Side-chain edits in a minibinder for an MPN domain protein

The starting design is a 64-residue minibinder that sets a three-stranded sheet, nearby loops and its second helix against an MPN domain-containing protein from the Terrabacteria group. All structures here are computational predictions, and every outcome is calculated from the modelled interface rather than measured.

The target sequence, possibly one domain of the protein: MVVADGPLVLPRSLQNEIVAHAKAGLPNEACGILGGRDGTATRFFPAINGQPSPYFYDIDSQDLLRIVLEIEDADEDIVCIYHSHVESPAFPSRTDVELAAWPDAAYLIVSLGSEPPEVKAFAIRDGKISRREITLTD

The starting binder sequence: MEEELEKIRKAFSDVPDFDVRYYRTKRGNKYFLVEYEDDDGKEKFLLVPAKSYEKAILEFRRRR

A model of the two together, with the target as the first chain:
Amino acid sequence: MVVADGPLVLPRSLQNEIVAHAKAGLPNEACGILGGRDGTATRFFPAINGQPSPYFYDIDSQDLLRIVLEIEDADEDIVCIYHSHVESPAFPSRTDVELAAWPDAAYLIVSLGSEPPEVKAFAIRDGKISRREITLTD
Amino acid sequence: MEEELEKIRKAFSDVPDFDVRYYRTKRGNKYFLVEYEDDDGKEKFLLVPAKSYEKAILEFRRRR
Repeated sequence: MVVADGPLVLPRSLQNEIVAHAKAGLPNEACGILGGRDGTATRFFPAINGQPSPYFYDIDSQDLLRIVLEIEDADEDIVCIYHSHVESPAFPSRTDVELAAWPDAAYLIVSLGSEPPEVKAFAIRDGKISRREITLTD
Repeated sequence: MEEELEKIRKAFSDVPDFDVRYYRTKRGNKYFLVEYEDDDGKEKFLLVPAKSYEKAILEFRRRR
């Protein structure tokens, strides 16, 4: 898999689904995974937050396994890990950075602390955060 | 792969009913599937991407 620091290419329909999912998860953080190729998202997999909390998320391990296998069966890769922030800005917390295990994926954060929600993407590698641009497509 | 498995076994040496299996997809992506028993006695799995298994081990240790 080729790692690119370029933009996350995100269909607007998928962003709309993700925002709706984030809102439906209140008062807890929501999470999920985007499958695709070469930085282009093609499918959204809402995931179960295995430790429901308004302050952090942890993708349920069984749900993660199911999602990874579905993405692999579709001949795709994980291009993005999404989670929501209930009140804090769209920026990775210290815990988000410490627990990031997918260096090749974009980390998409939806903050519900403002209306409209703030949506930003990052790369998290070796404890370092860098911003990734989002290219919305139709 | 032997080196990565040894590091995983060491990191989980205090975990009851621990097992780790190597898993390679048709796309060639590599994972370790860790099976363990949680504090409530329930069987759990941890999927560890081979590229970043050290981060996944840290995640597991943080939960303990």

In the sheet, binder Leu47 rests against Leu65 and Leu65's helix neighbour Val68 on the target, while binder Tyr31 and Pro49 meet target Trp102. Binder Thr25 hydrogen-bonds to target Glu72, and binder Arg27 reaches from a loop into the acidic stretch of target Asp75, Glu76 and Asp77. Binder Lys51 pairs with target Asp104, and binder Ser52 and the second helix lie along target Leu99, Ala100 and Ala101. Each variant is made from the best design so far, called the baseline, and is compared with it.

Swapping in p.Arg27Val/p.Pro49Met is predicted to leave the design a weaker binder. Binder Arg27 forms salt bridges with target Asp75 and Asp77, which a short, uncharged valine cannot supply. Methionine also replaces the rigid binder proline beside target Trp102 with a flexible chain. The variant has no dependable bound structure, so either explanation is an inference.

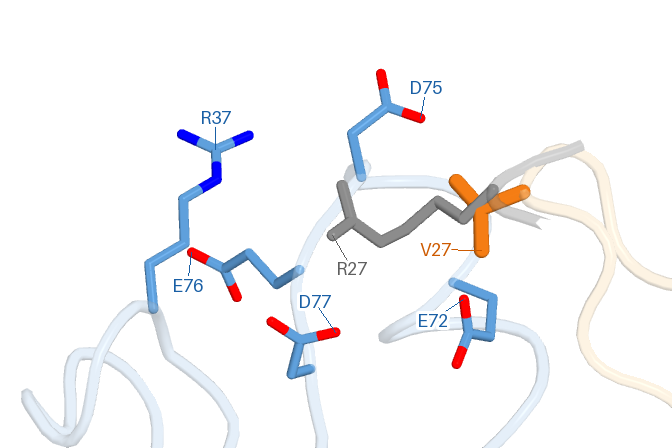
The edit p.Arg27Val near target Asp75, Glu76 and Asp77, with the old side chain in gray, the new one in orange and target residues in blue. These views use one predicted model apiece and draw its polar contacts as dashes; the text follows the consensus of the predictions, so the two can differ.

For the binder carrying p.Tyr31Phe/p.Phe45Ile, predicted association is disfavored relative to the baseline. Binder Tyr31, which leans on target Trp102, loses its hydroxyl, and binder Phe45, which only grazes target Ser61 and Gln62, becomes smaller and branched. These look like mild changes, yet the variant cannot be placed reliably, and the old contacts do not say why.

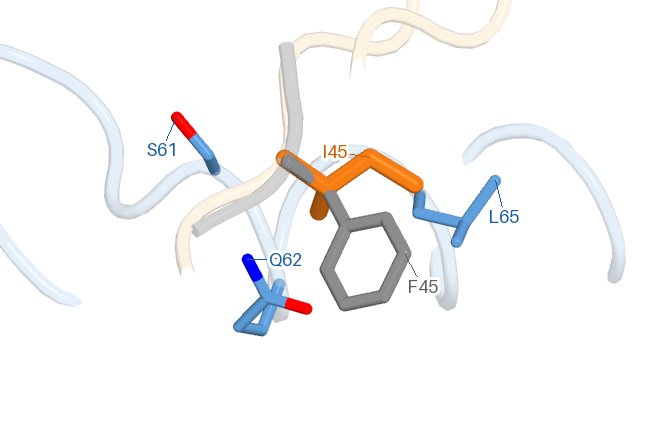
The edit p.Phe45Ile, laid onto the earlier design's pose, beside target Ser61, Gln62 and Leu65.

Here's the takeaway for p.Arg27Asn/p.Phe45Gln: predicted binding deteriorates. Asparagine at binder position 27 can form hydrogen bonds, but it lacks the charge and reach that arginine brings to target Asp75 and Asp77. The bound arrangement is uncertain, and the polar glutamine at binder position 45 may share the blame.

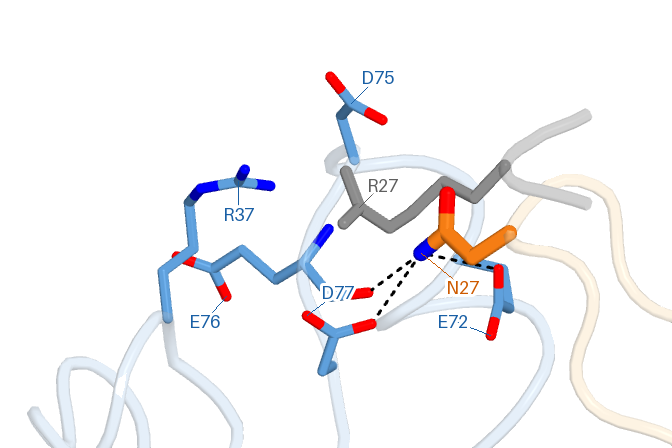
The edit p.Arg27Asn with target Arg37, Glu72, Asp75, Glu76 and Asp77.

In the presence of p.Leu47Val/p.Ser52Pro, modelled binding appears diminished. Valine is shorter than binder Leu47 and may fall short of target Leu65 and Val68. Binder Ser52 hydrogen-bonds to the backbone of target Ala101, whereas proline has neither a hydroxyl nor an amide hydrogen to donate. Both losses are plausible, though no trustworthy complex emerges to show them.

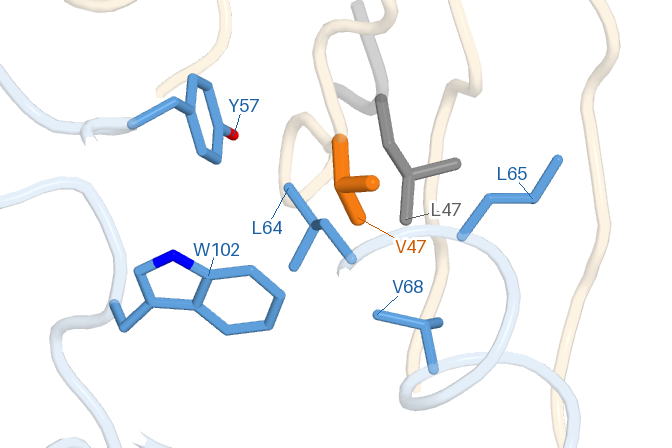
The edit p.Leu47Val near target Leu64, Leu65, Val68 and Trp102.

Swapping in p.Phe45Met/p.Leu47Phe is expected to make the design a stronger binder. Binder Phe47 keeps the contacts with target Leu65 and Val68 and extends them to Leu64. Binder Met45 settles against target Ser61 and Gln62, which the old ring merely brushed, and both new residues hydrogen-bond through their backbones to target Ser61. Elsewhere, binder Arg27 gains a backbone hydrogen bond to target Glu72, while the bonds from binder Asn29 to target Asp77 and from binder Lys55 to the backbone of target Val97 disappear. A closer fit of the strand against the hydrophobic helix probably outweighs those losses. Both edits enter the baseline and share the credit.

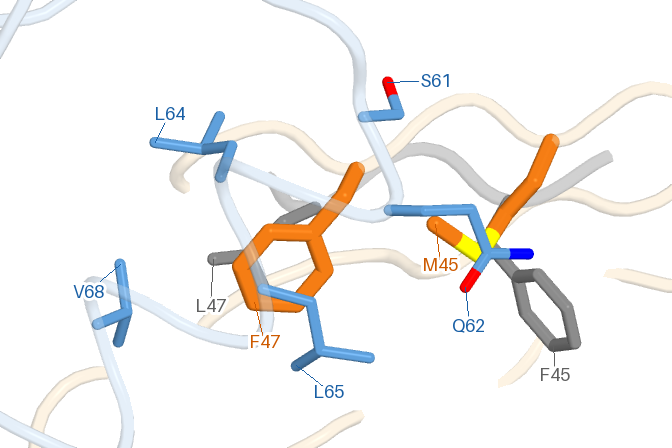
The edits p.Phe45Met/p.Leu47Phe with target Ser61, Gln62, Leu64, Leu65 and Val68.

For the binder carrying p.Leu58Phe/p.Arg62Glu, computed association is on par with the baseline. Binder Phe58 presses on target Leu99, which the leucine hardly reached, but binder Glu62 gives up the arginine's contact with that same residue. Binder Tyr31 also leaves target Trp102, and binder Met45 and Ser52 lose their hydrogen bonds to the target. Gains and losses seem to cancel, and the edits are not kept.

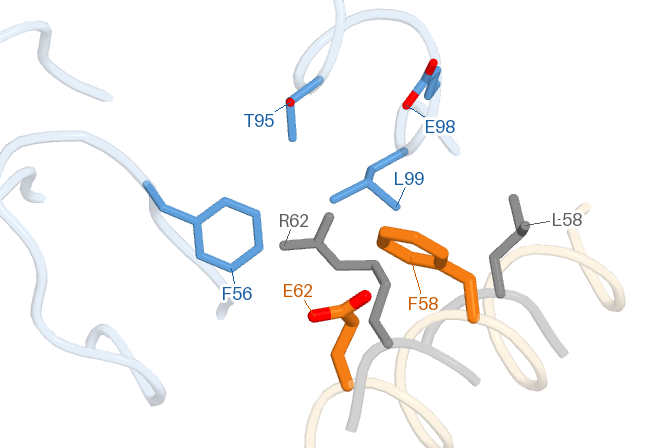
The edits p.Leu58Phe/p.Arg62Glu with target Phe56, Thr95, Glu98 and Leu99.

The takeaway for p.Thr25His/p.Arg27His is that predicted binding deteriorates sharply. In the baseline, binder Thr25 hydrogen-bonds to target Glu72, and binder Arg27 engages both side chains and backbone in the target's acidic stretch. Histidine is bulkier than threonine, shorter than arginine and mostly neutral, so it may suit neither role. Where the histidines would sit is unresolved.

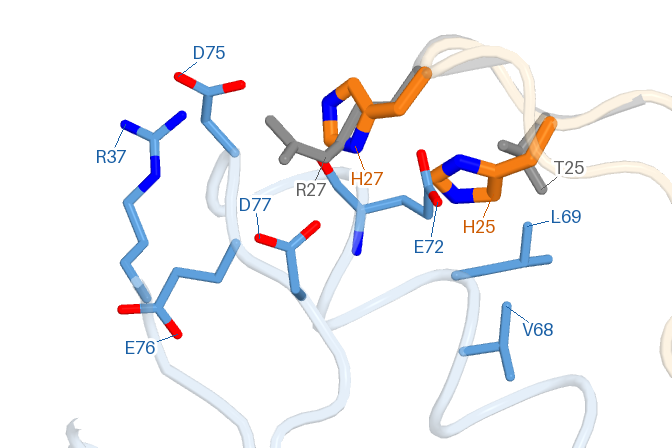
The edits p.Thr25His/p.Arg27His, laid onto the earlier design's pose, near target Glu72, Asp75, Glu76 and Asp77.

In the presence of p.Arg27Tyr/p.Leu58Ala, modelled binding appears greatly diminished. Tyrosine has length but no positive charge for target Asp75 and Asp77. Binder Leu58 only skims target Glu98 and Leu99, making the lost arginine the likelier cause, although alanine could also loosen the binder's own packing. No reliable complex is available to decide.

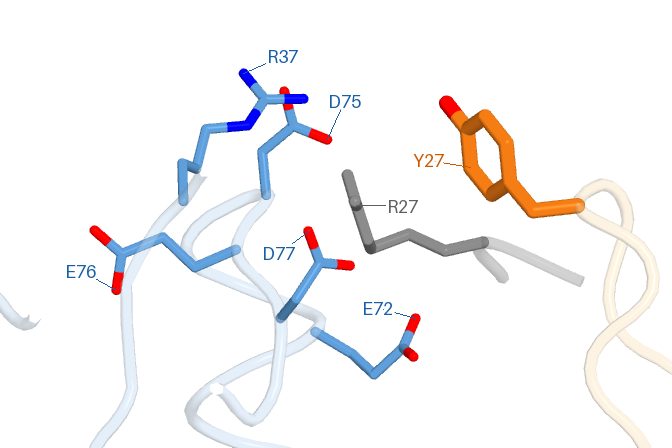
The edit p.Arg27Tyr, laid onto the earlier design's pose, beside target Asp75, Glu76 and Asp77.

Swapping in p.Leu46Arg/p.Phe47Ala is predicted to leave a far weaker binder. Alanine removes the binder ring that covers target Leu64, Leu65 and Val68. Binder Leu46 has only glancing contact with target Ser61, and because strand side chains alternate sides, arginine there may push a charge toward the binder's own core. The variant finds no convincing position on the target.

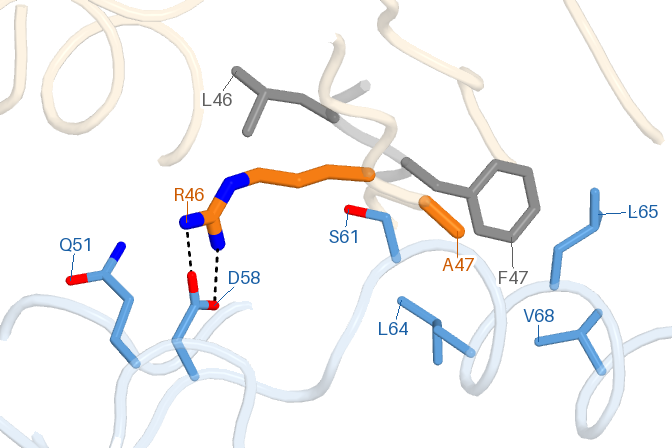
The edits p.Leu46Arg/p.Phe47Ala with target Ser61, Leu64, Leu65 and Val68.

For the binder carrying p.Leu46Lys/p.Phe47Trp, predicted association is strongly disfavored relative to the baseline. Tryptophan stays aromatic but may be too large for the place binder Phe47 occupies on the target helix. The complex is poorly defined, however, and binder position 46 again receives a charge, so ring size cannot be singled out.

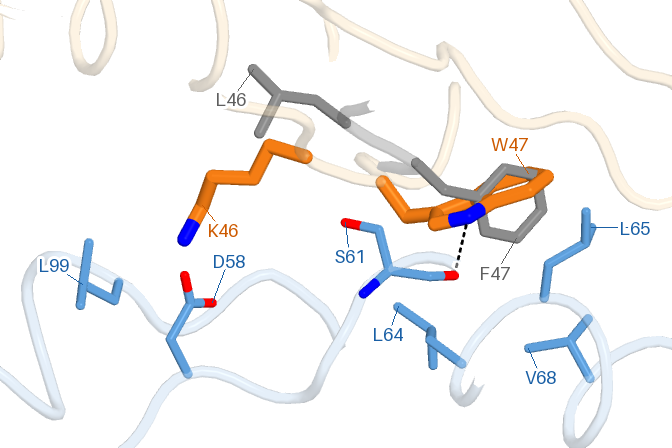
The edits p.Leu46Lys/p.Phe47Trp near target Asp58, Ser61, Leu64, Leu65 and Val68.

Here's the takeaway for p.Phe47Thr/p.Arg62Phe: computed binding deteriorates severely. Small, polar threonine is probably a poor substitute for binder Phe47 against target Leu64, Leu65 and Val68. Phenylalanine at binder position 62 could in principle take over the arginine's contact with target Leu99, but without a credible bound structure its effect cannot be read.

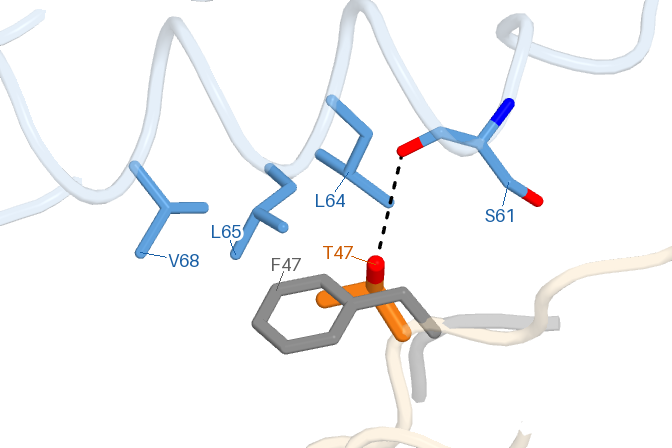
The edit p.Phe47Thr with target Ser61, Leu64, Leu65 and Val68.

In the presence of p.Phe47Leu/p.Leu58Phe, predicted binding appears much diminished. Binder position 47 returns to leucine, which in the starting design met target Leu65 and Val68 but not Leu64. Yet that design had a defined placement, which this variant lacks, and binder Phe58 was tolerated alongside Glu62. The known contacts do not account for so large a drop.

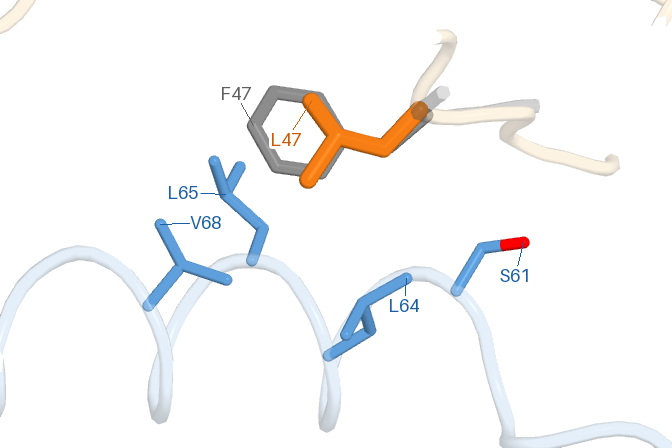
The edit p.Phe47Leu beside target Ser61, Leu64, Leu65 and Val68.

Swapping in p.Ser52Val/p.Lys55Met is expected to leave the design a weaker binder. Binder Val52 still touches target Ala101 but loses the serine's hydrogen bond to its backbone. Binder Met55 keeps the lysine's contact with target Leu99 but not with Ala101. Binder Tyr31 and Arg62 also come away from target Trp102 and Leu99, respectively. Exposed target backbone seems to call for polar partners, even where the side chains are hydrophobic.

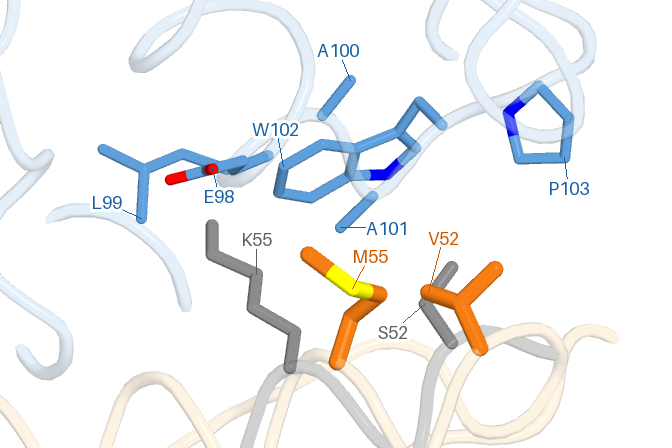
The edits p.Ser52Val/p.Lys55Met with target Leu99, Ala100, Ala101 and Trp102.

For the binder carrying p.Tyr31Val/p.Glu59Gln, modelled association is disfavored relative to the baseline. Glutamine should ease the repulsion between binder Glu59 and target Asp58. However, binder Tyr31 spans target Val68 and Trp102, which valine is unlikely to manage. That loss may dominate, though the variant's placement is too doubtful to confirm it.

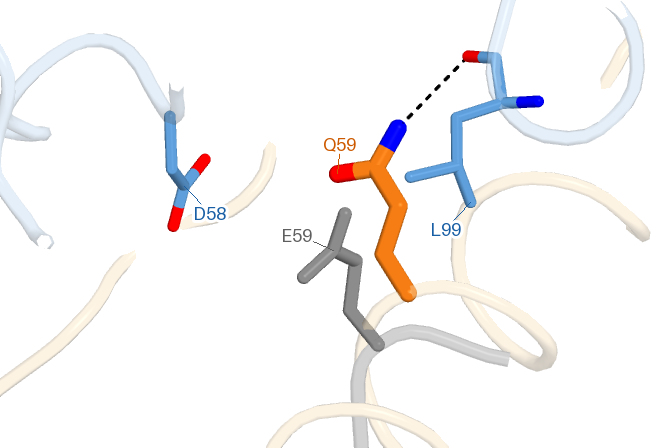
The edit p.Glu59Gln with target Asp58 and Leu99.

The takeaway for p.Glu59Leu/p.Arg62Phe is that predicted binding improves. Binder Leu59 removes the negative charge near target Asp58 and touches target Leu99. Where binder Arg62 met only target Leu99, the new ring also lies against target Phe56, Asp58 and Thr95. Binder Arg63 gains a hydrogen bond to target Ser61, and binder Lys55 gains one to the backbone of target Ala100, although binder Arg27 and Phe47 lose those made by their own backbones. Less repulsion and broader hydrophobic contact may both contribute, and the pair joins the baseline. The same Phe62 fared badly with binder Thr47, which shows how a paired edit can obscure what a residue offers.

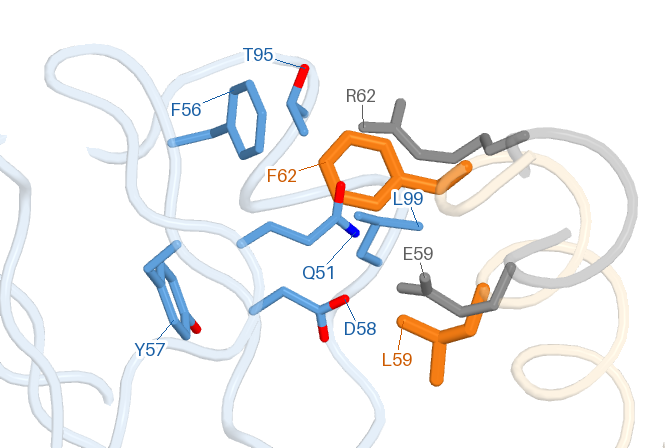
The edits p.Glu59Leu/p.Arg62Phe with target Phe56, Asp58, Thr95 and Leu99.

In the presence of p.Tyr23Ile/p.Pro49Leu, computed binding appears enhanced. Binder Ile23 gives up the tyrosine's contact with target Leu69, and binder Leu49 rests on target Trp102, whereas the proline also met Ala101. These contacts do not explain the gain. Leucine may fit the indole ring better, or the new residues may favor the binder's strands. Both edits are carried forward.

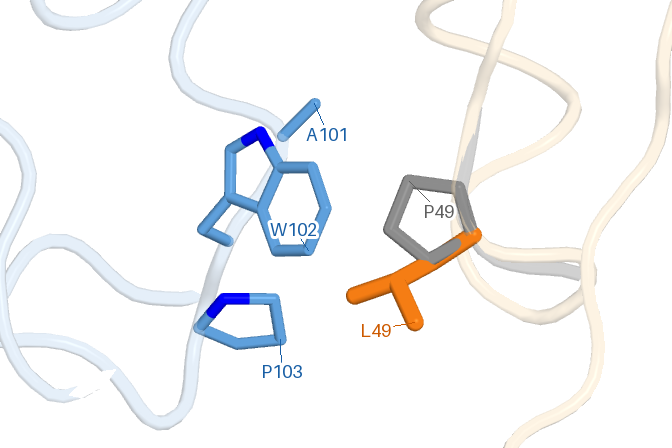
The edit p.Pro49Leu beside target Ala101, Trp102 and Pro103.

Swapping in p.Phe47Tyr/p.Leu59Ala is predicted to leave a much weaker binder. Binder Tyr47 keeps target Leu65 and Val68 but loses Leu64, perhaps because its hydroxyl is unwelcome on a hydrophobic surface. Binder position 59 makes only marginal contact before and after. Binder Asn29 loses its packing against target Glu72 and binder Tyr31 its hydrogen bond to it, while binder Arg27 and Lys55 gain contacts, suggesting that the interface shifts. The baseline stands.

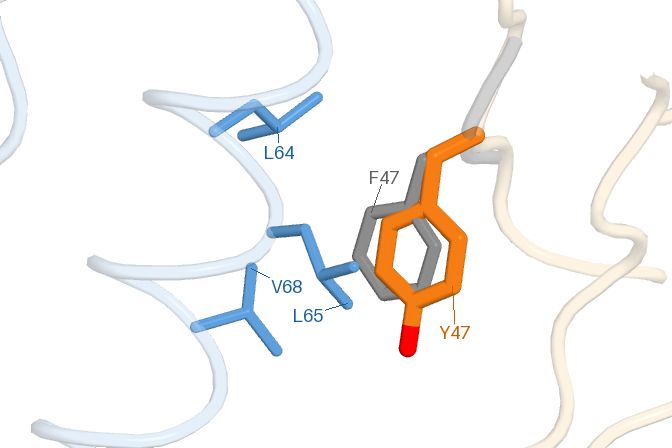
The edit p.Phe47Tyr with target Leu64, Leu65 and Val68.

The best design overall carries p.Tyr23Ile/p.Phe45Met/p.Leu47Phe/p.Pro49Leu/p.Glu59Leu/p.Arg62Phe. It is predicted to bind far better than the starting design, and its interface is modelled with confidence.

The final binder sequence: MEEELEKIRKAFSDVPDFDVRYIRTKRGNKYFLVEYEDDDGKEKMLFVLAKSYEKAILLFRFRR

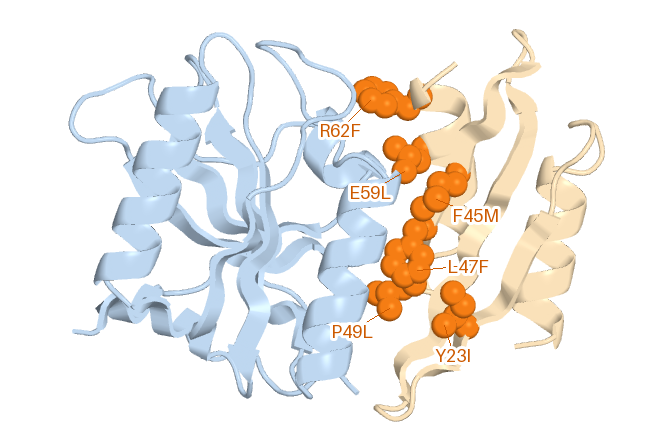
The whole final complex, with the target in pale blue, the binder in pale orange and side chains that differ from the start as orange spheres.

The predictions favor well-fitted hydrophobic contacts flanked by polar ones. The target helix bearing Leu64, Leu65 and Val68 is best served by phenylalanine at binder position 47, together with methionine at 45. The patch around target Phe56 and Leu99 suits binder Phe62 paired with an uncharged Leu59, and target Trp102 is met by binder Tyr31 and Leu49, the latter introduced with Ile23. At the edges, the favored design keeps binder Arg27 for target Asp75 and Asp77, binder Lys51 for target Asp104 and binder Arg63 for target Asp58. Binder Thr25, Asn29 and Tyr31 offer hydrogen bonds to target Glu72, and binder Ser52 and Lys55 offer them to the target backbone around Ala100 and Ala101.

Because the edits come in pairs, warnings about single positions remain inferences. Still, the predictions argue against replacing binder Arg27 or Tyr31, putting a positive charge at position 46, stripping the polar groups from positions 52 and 55, or exchanging Phe47 for something smaller, larger or more polar.